# Substitutions in a minibinder against desulfoferrodoxin

The target is bacterial desulfoferrodoxin.

Target sequence: MMRRNQLYACEHCGNIVEIIQAGGPTVRCCGQAMTLLEENTRDASREKHVPVVAEADGGIRVSVGETAHPMTEEHWIPWIEVTQGATILRKHLLPGEKPEAFFAGITGPVVARAYCNLHGHWTRG

Starting binder: MMIIRLITVDSKGRDLRIQAAIEFRGDTARLLSLEISKAPGVTEEFVRRMEAEFRRMIEETMEAYLQ

Backbone model:
């Protein structure tokens, strides 16, 4: 069942859909049901993909990952997000930027997620 | 009611958001709204292409529900 804040992808064309509110069948694309992007399941370097969360400067800084991920036009991190309870904050990034995000005013445990355009969805928390 | 958003991953950083609300009720399905938000640098051609793809996904999904 689709749930809020999940990402679904088409295995043929690569389109990605975010579920803002559930309330219908699984989204279809290219003649088939879209596939849930499960976190931390791709065969790729965890040290470059799993987000690292640090408290600093009255908020949290999320870096992707322990070793900086590439940020080229061909291979990069399009966004970083944190979830805490009902709050979801997302920072979109561009190629050439550092693979990190600062979220002011957030304290305590969060779930951090990042998407890699080649290696999928990655989470810590 | 289902609300879904198409996410663009264009490496040019095109800030395009397309969101749809779709009602599934008994043996009917209806597109209630489709909203597009874009930054000035996003071309009309790219918007049309992505909207067309998103509408196709919605139509496929509604058709499957009606089966």
């Amino acid at each position: 069942m689709m749930r809020r804040n999940q990402l679904y992808a088409c295995e043929h064309c690569g389109n990605i859909v975010e579920i803002i509110q559930a309330g219908g069948p699984t989204v279809r694309c290219c003649g088939q049901a879209m596939t849930l992007l499960e976190e931390n399941t791709r065969d790729a370097s965890r040290e470059k993909h799993v987000p690292v969360v640090a408290e600093a400067d009255g908020g949290i800084r999320v870096s992707v990952g322990e070793t900086a991920h590439p940020m080229t036009e061909e291979h990069w991190i399009p966004w970083i997000e944190v979830t805490q309870g009902a709050t979801i904050l997302r920072k979109h990034l561009l190629p050439g930027e550092k693979p990190e995000a600062f979220f002011a005013g957030i304290t305590g445990p969060v779930v951090a997620r990042a998407y890699c355009n080649l290696h999928g969805h990655w989470t810590r928390g | 009611m289902m609300i879904i958003r198409l996410i663009t991953v264009d490496s040019k950083g095109r800030d395009l958001r397309i969101q749809a609300a779709i009602e599934f009720r008994g043996d009917t399905a209806r597109l209630l709204s489709l909203e597009i938000s874009k930054a000035p640098g996003v071309t009309e051609e790219f918007v049309r292409r992505m909207e067309a793809e998103f509408r196709r996904m919605i139509e496929e999904t509604m058709e499957a529900y009606l089966q």

All structures and outcomes here come from prediction, not from experiment.

## Variant 1

If glutamate is introduced in place of the binder's Arg17, the predicted verdict is better binding than the starting design. Arg17, on the second strand, only grazes target His92. Glutamate hydrogen-bonds to that histidine and forms a salt bridge with target Arg90. Removing a positive charge near Arg90 may account for much of the benefit. This variant becomes the reference, the best design so far, on which subsequent substitutions are made and judged.

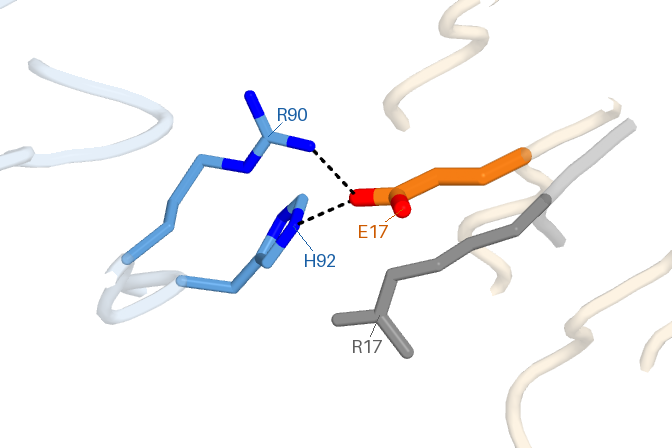
Glutamate (orange) in place of Arg17 (gray), with target Arg90 and His92 (blue). Dashes in these pictures mark polar contacts in a single prediction; the text goes by what most predictions agree on, which may be fewer bonds.

## Variant 2

Our model estimates that arginine in place of Lys12 leaves binding unchanged. This binder loop residue gives up a salt bridge with target Glu73 and now just brushes target Leu94. Either the bridge is worth little, or new packing by binder Val9 and Glu17 offsets its loss. Lys12 stays.

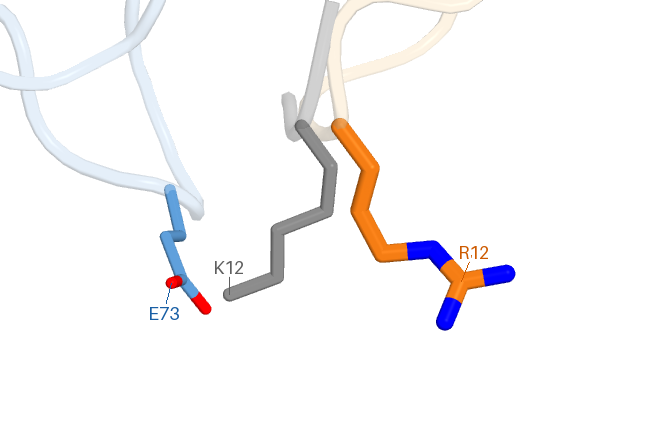
Arginine in place of Lys12, with target Glu73.

## Variant 3

In the modelled complex, the variant with aspartate in place of Phe24 binds less favorably than the reference. From the binder's second strand, the phenyl ring rests against Gly24 and Pro25 in a target loop. Aspartate makes no lasting contact, and is probably too short and polar to cover that surface. Phe24 is retained.

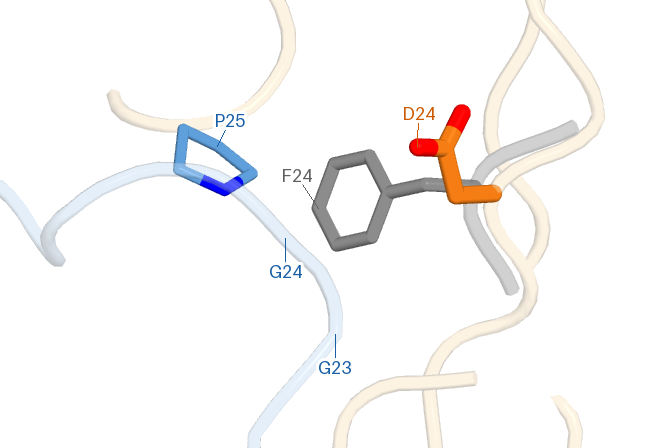
Aspartate in place of Phe24, with target Gly23, Gly24 and Pro25.

## Variant 4

With glutamine in place of Glu17, the binder is expected to track the reference closely. The salt bridge to target Arg90 disappears, and the hydrogen bond to target His92 fades to a glancing contact. That a neutral residue serves as well suggests that avoiding positive charge matters more here than forming the bridge. The reference keeps Glu17.

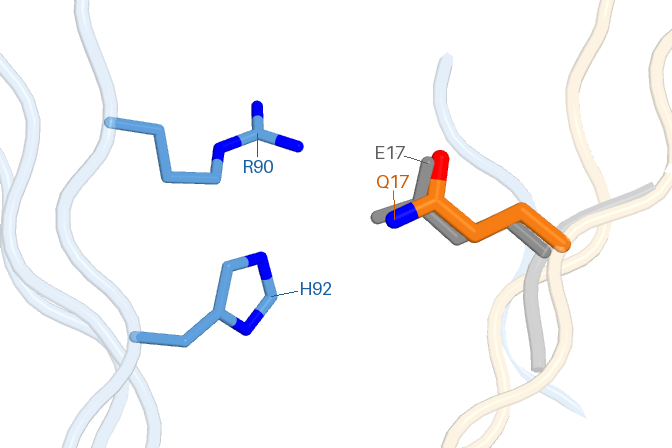
Glutamine in place of Glu17, with target Arg90 and His92.

## Variant 5

Where the binder has threonine in place of Ile3 and proline in place of Ile7, predicted affinity falls steeply. Both isoleucines lie on the first strand, whose backbone pairs with the target: Ile3 with target Ile20 and Gln21, and Ile7 with target Ile16. The variant cannot be placed reliably, so its contacts are unknown. Proline lacks an amide hydrogen and could disrupt the pairing, while threonine offers less nonpolar surface, but their effects cannot be separated. Neither is kept.

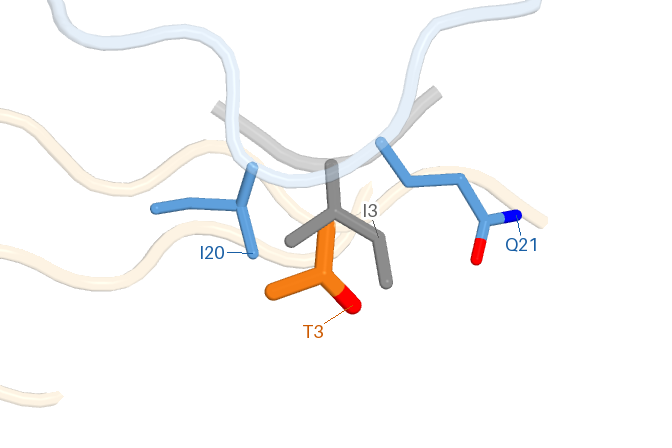
Threonine in place of Ile3, overlaid on the earlier design's pose, with target Ile20 and Gln21.

## Variant 6

Leucine in place of Ile7 probably impairs binding, according to the model. Either residue bonds to the backbone of target Ile16 and lies against target Glu18 and Trp79, but nearby binder Val9 loses its packing on target Pro78 and Trp79. Isoleucine's beta branching may hold this strand in a better shape. Ile7 stays.

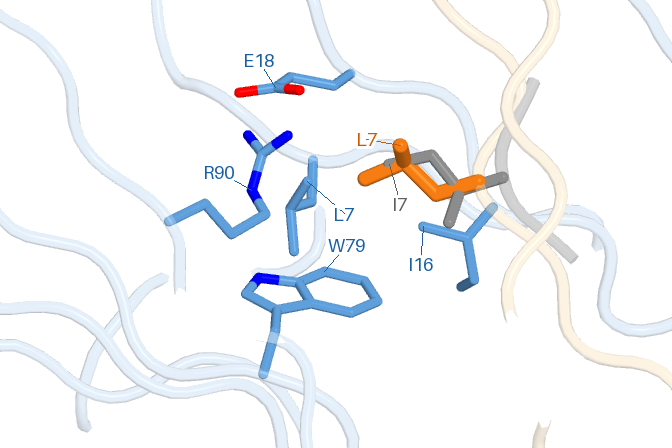
Leucine in place of binder Ile7, with target Leu7, Ile16, Glu18, Trp79 and Arg90.

## Variant 7

If histidine goes in place of Val9, the prediction is improved binding. Valine, on the binder's first strand, touches target Pro78 and Trp79. Histidine keeps the Pro78 contact, reaches target Ile16 and Tyr115, and hydrogen-bonds to the backbone of target Gly14. A larger ring with polar atoms seems to suit this site. This variant becomes the reference.

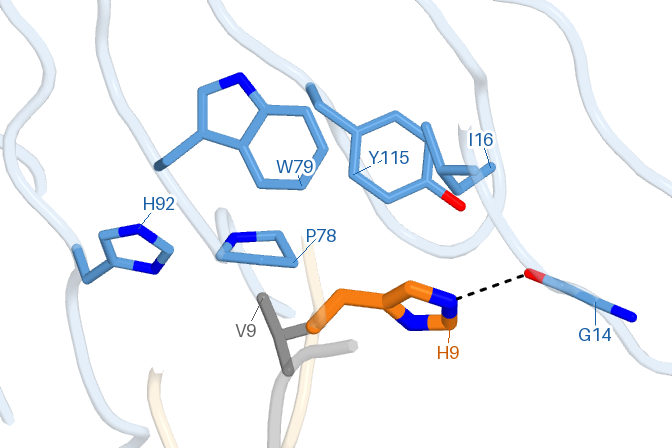
Histidine in place of Val9, with target Gly14, Ile16, Pro78, Trp79, His92 and Tyr115.

## Variant 8

By our model's estimate, alanine in place of Asp15 does not change binding. Both side chains sit against target His92 from the binder's second strand, so the carboxylate appears dispensable. Alanine is not carried forward.

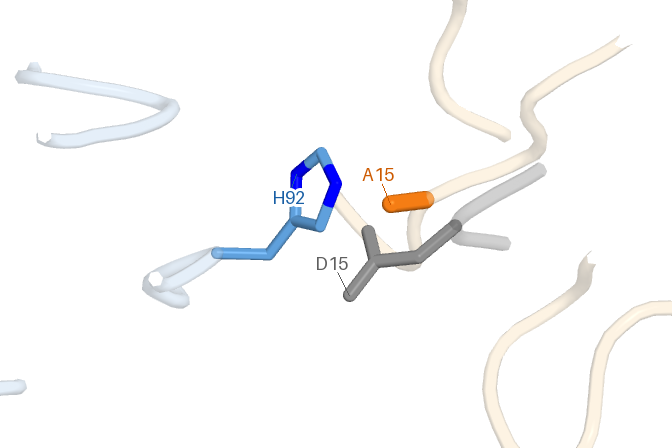
Alanine in place of Asp15, with target His92.

## Variant 9

In the computed complex, the variant with lysine in place of Arg5 and isoleucine in place of Thr61 binds as favorably as the reference. On the first strand, lysine preserves the backbone pairing with target Glu18 and the packing on target Ile20. On the helix, isoleucine still meets target Val27 but trades a hydrogen bond to the backbone of target Arg28 for contact with target Pro25. The two effects may be small or may cancel. Neither substitution is adopted.

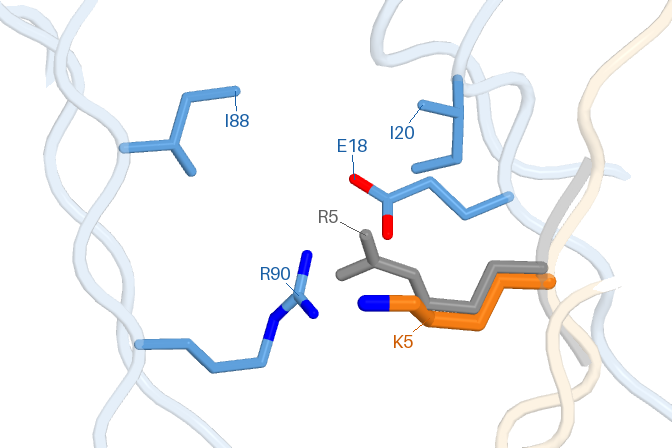
Lysine in place of Arg5, with target Glu18, Ile20, Ile88 and Arg90.

## Variant 10

With methionine in place of Ile3, the binder is predicted to match the reference. Backbone hydrogen bonds and packing with target Ile20 and Gln21 persist, suggesting that this part of the first strand does not need isoleucine's exact shape. Ile3 remains.

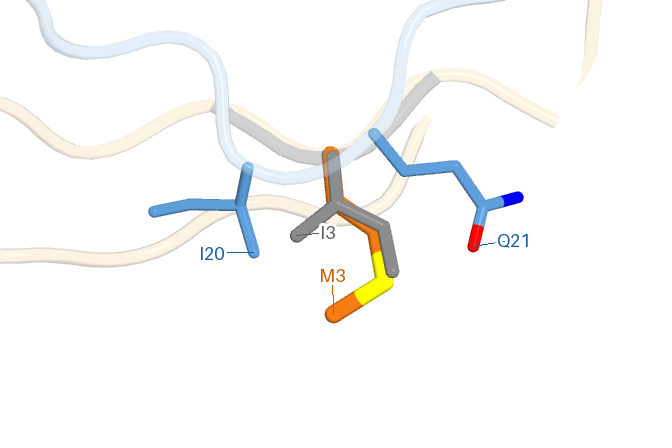
Methionine in place of Ile3, with target Ile20 and Gln21.

## Variant 11

Where the binder's helix carries phenylalanine in place of Met50 and arginine in place of Tyr65, computed affinity drops. Position 50 still only skims target Asn15, and position 65 still leans on target Pro25. These contacts do not explain the loss, and neither substitution can be singled out. Both are set aside.

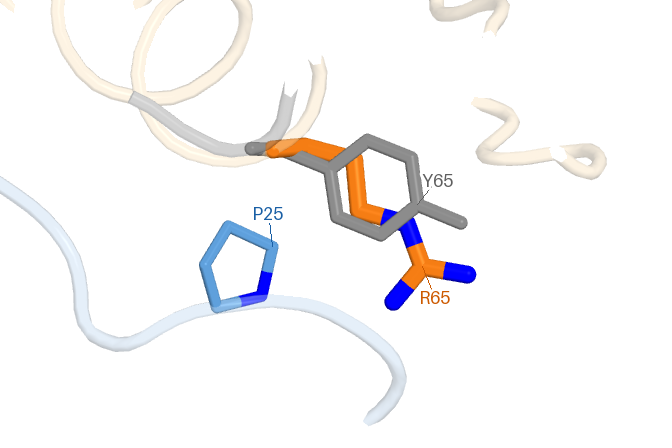
Arginine in place of Tyr65, with target Pro25.

## Variant 12

Methionine in place of Ile7 probably weakens binding, the model indicates. It keeps the backbone bond to target Ile16 and the packing on target Glu18, Trp79 and Arg90, and even adds packing against Ile16. Like leucine, however, it lacks a beta branch, which supports the inference that strand shape matters here. The reference is unchanged.

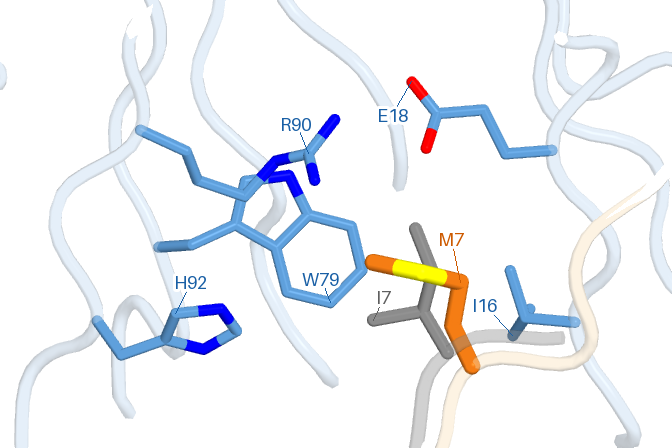
Methionine in place of Ile7, with target Ile16, Glu18, Trp79, Arg90 and His92.

## Variant 13

If glutamine is introduced in place of both Glu17 and Glu60, the computed verdict is impaired binding. Binder Gln17 hydrogen-bonds to target His92 but loses the salt bridge and packing with target Arg90. On the helix, binder Gln60 retains contact with target Cys29 and Gly31 and adds a hydrogen bond to the backbone of target Cys30. Gln17 alone was tolerated, but in an earlier reference, so the loss cannot be assigned to Gln60 with certainty. Both glutamates stay.

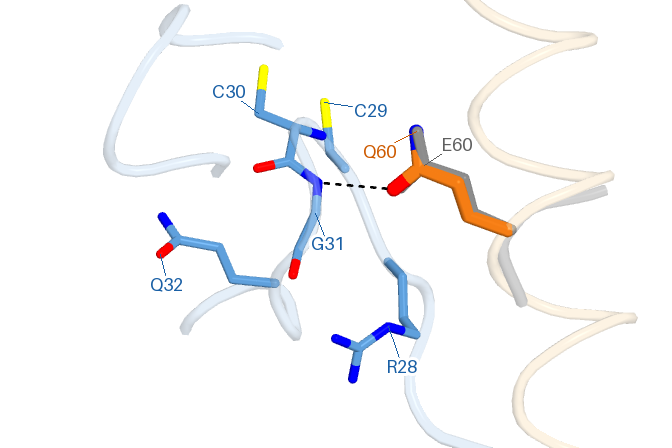
Glutamine in place of Glu60, with target Arg28 through Gln32.

## Variant 14

Our model estimates that arginine in place of Glu17 greatly diminishes binding. The reversal removes the salt bridge to target Arg90 and the hydrogen bond to target His92. Glutamine lost both in variant 4 without penalty, so arginine's positive charge near Arg90, perhaps with its bulk, is the likelier cause. Glu17 is retained.

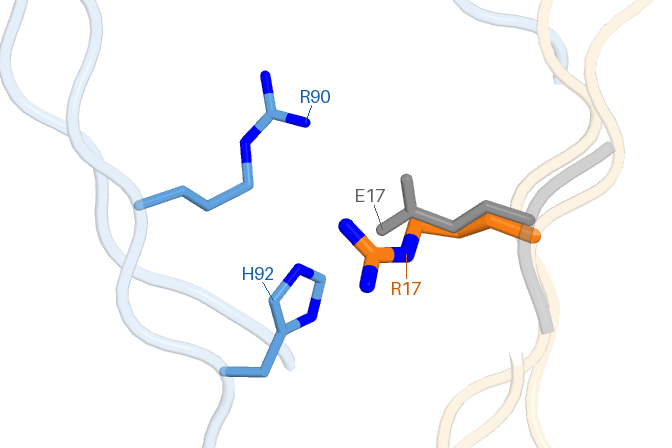
Arginine in place of Glu17, with target Arg90 and His92.

## Variant 15

In the modelled complex, the variant with lysine in place of Arg5 and serine in place of Asp15 binds more favorably than the reference. Binder Lys5 still pairs with target Glu18, touches target Ile20 and lies near the like charge of target Arg90. Binder Ser15 meets target His92 as aspartate did. The contacts offer no clear explanation, and neither substitution has been tested alone. Both pass into the new reference.

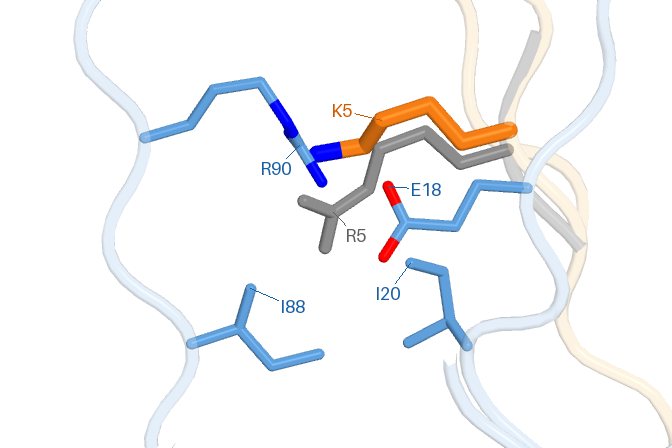
Lysine in place of Arg5, with target Glu18, Ile20, Ile88 and Arg90.

## Variant 16

With valine in place of Tyr65, the binder is expected to stay level with the reference. The smaller side chain still reaches target Pro25 from the helix, so this contact does not seem to require an aromatic ring. Tyr65 is kept.

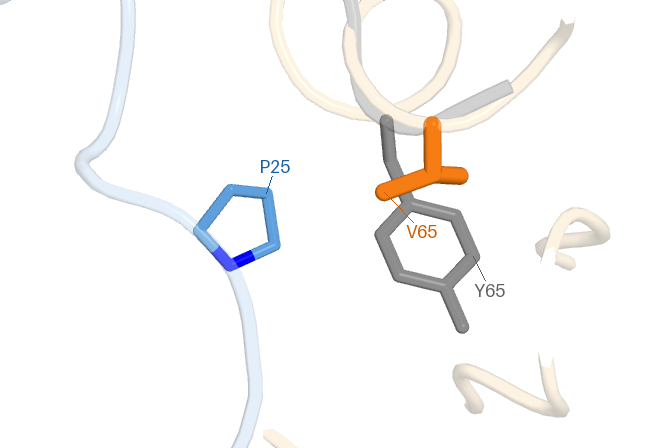
Valine in place of Tyr65, with target Pro25.

## Variant 17

Where phenylalanine stands in place of Ile3, the binder's predicted affinity is preserved. Pairing and packing with target Ile20 and Gln21 survive, as they did with methionine, so the site appears to accept varied hydrophobic shapes. The reference keeps Ile3.

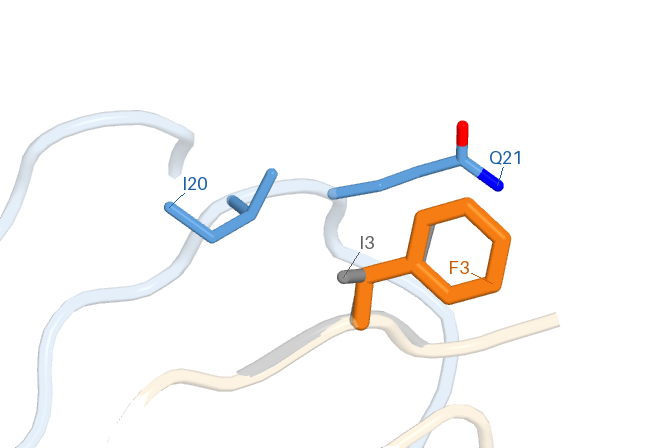
Phenylalanine in place of Ile3, with target Ile20 and Gln21.

## Variant 18

Proline in place of Ser15 probably makes no difference to modelled binding. It rests on target His92 just as serine does, suggesting that neither the hydroxyl nor the backbone amide hydrogen is essential here. Ser15 stays.

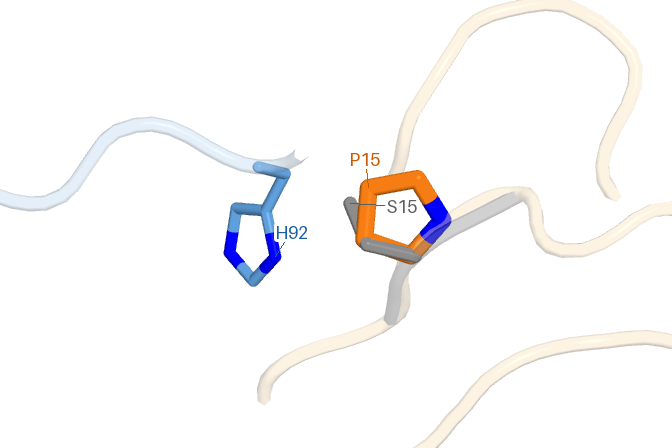
Proline in place of Ser15, with target His92.

## Variant 19

If asparagine goes in place of Met50, the prediction is no change in binding. This helix methionine scarcely reaches target Asn15, and asparagine holds no consistent contact, so there is apparently little to lose. Met50 remains.

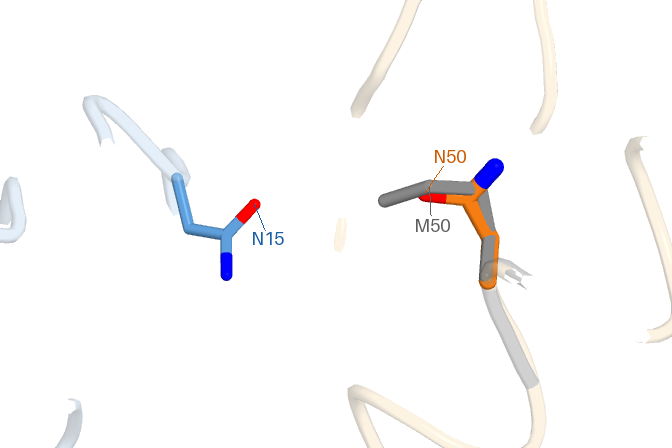
Asparagine in place of Met50, with target Asn15.

## The best design

Variant 15 ranks highest and is predicted to bind far better than the start. It carries lysine in place of Arg5, histidine in place of Val9, serine in place of Asp15 and glutamate in place of Arg17.

Final sequence: MMIIKLITHDSKGRSLEIQAAIEFRGDTARLLSLEISKAPGVTEEFVRRMEAEFRRMIEETMEAYLQ

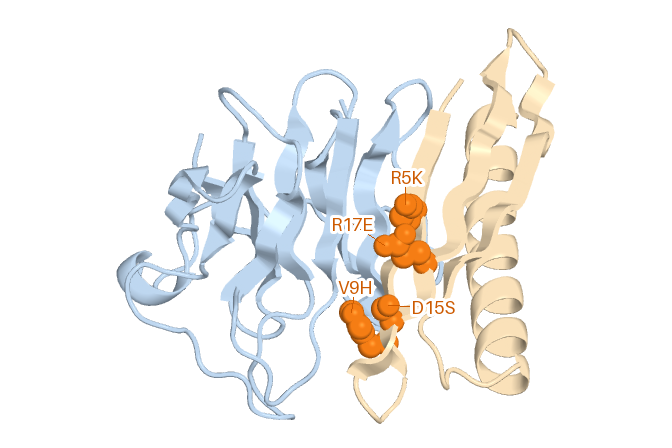
The final complex, with the target pale blue, the binder pale orange and side chains that differ from the start as orange spheres.

## What the target wants

The predictions favor a binder whose first strand pairs, through positions 3, 5 and 7, with the target strand from Ile16 to Gln21. Binder position 7 prefers isoleucine to leucine or methionine, whereas position 3 accepts several large hydrophobic residues. Position 9 favors histidine over valine, and in the final complex its ring lies against target Trp76, Pro78 and Trp79.

On the binder's second strand, position 17 is best served by glutamate facing target Arg90 and His92, with glutamine tolerated in the one design where it was tried alone. Binder Phe24 supplies nonpolar cover for target Gly24 and Pro25. Lys5 and Ser15 are favored as a pair, although position 15 is otherwise permissive. The helix meets the target's Pro25 to Gly31 loop through binder Met57, Glu60, Thr61 and Tyr65, and tolerates valine at 65 or asparagine at 50.

The predictions argue most strongly against arginine at binder position 17 and against threonine at 3 combined with proline at 7. They also disfavor aspartate at 24, phenylalanine at 50 together with arginine at 65, and glutamine at both 17 and 60.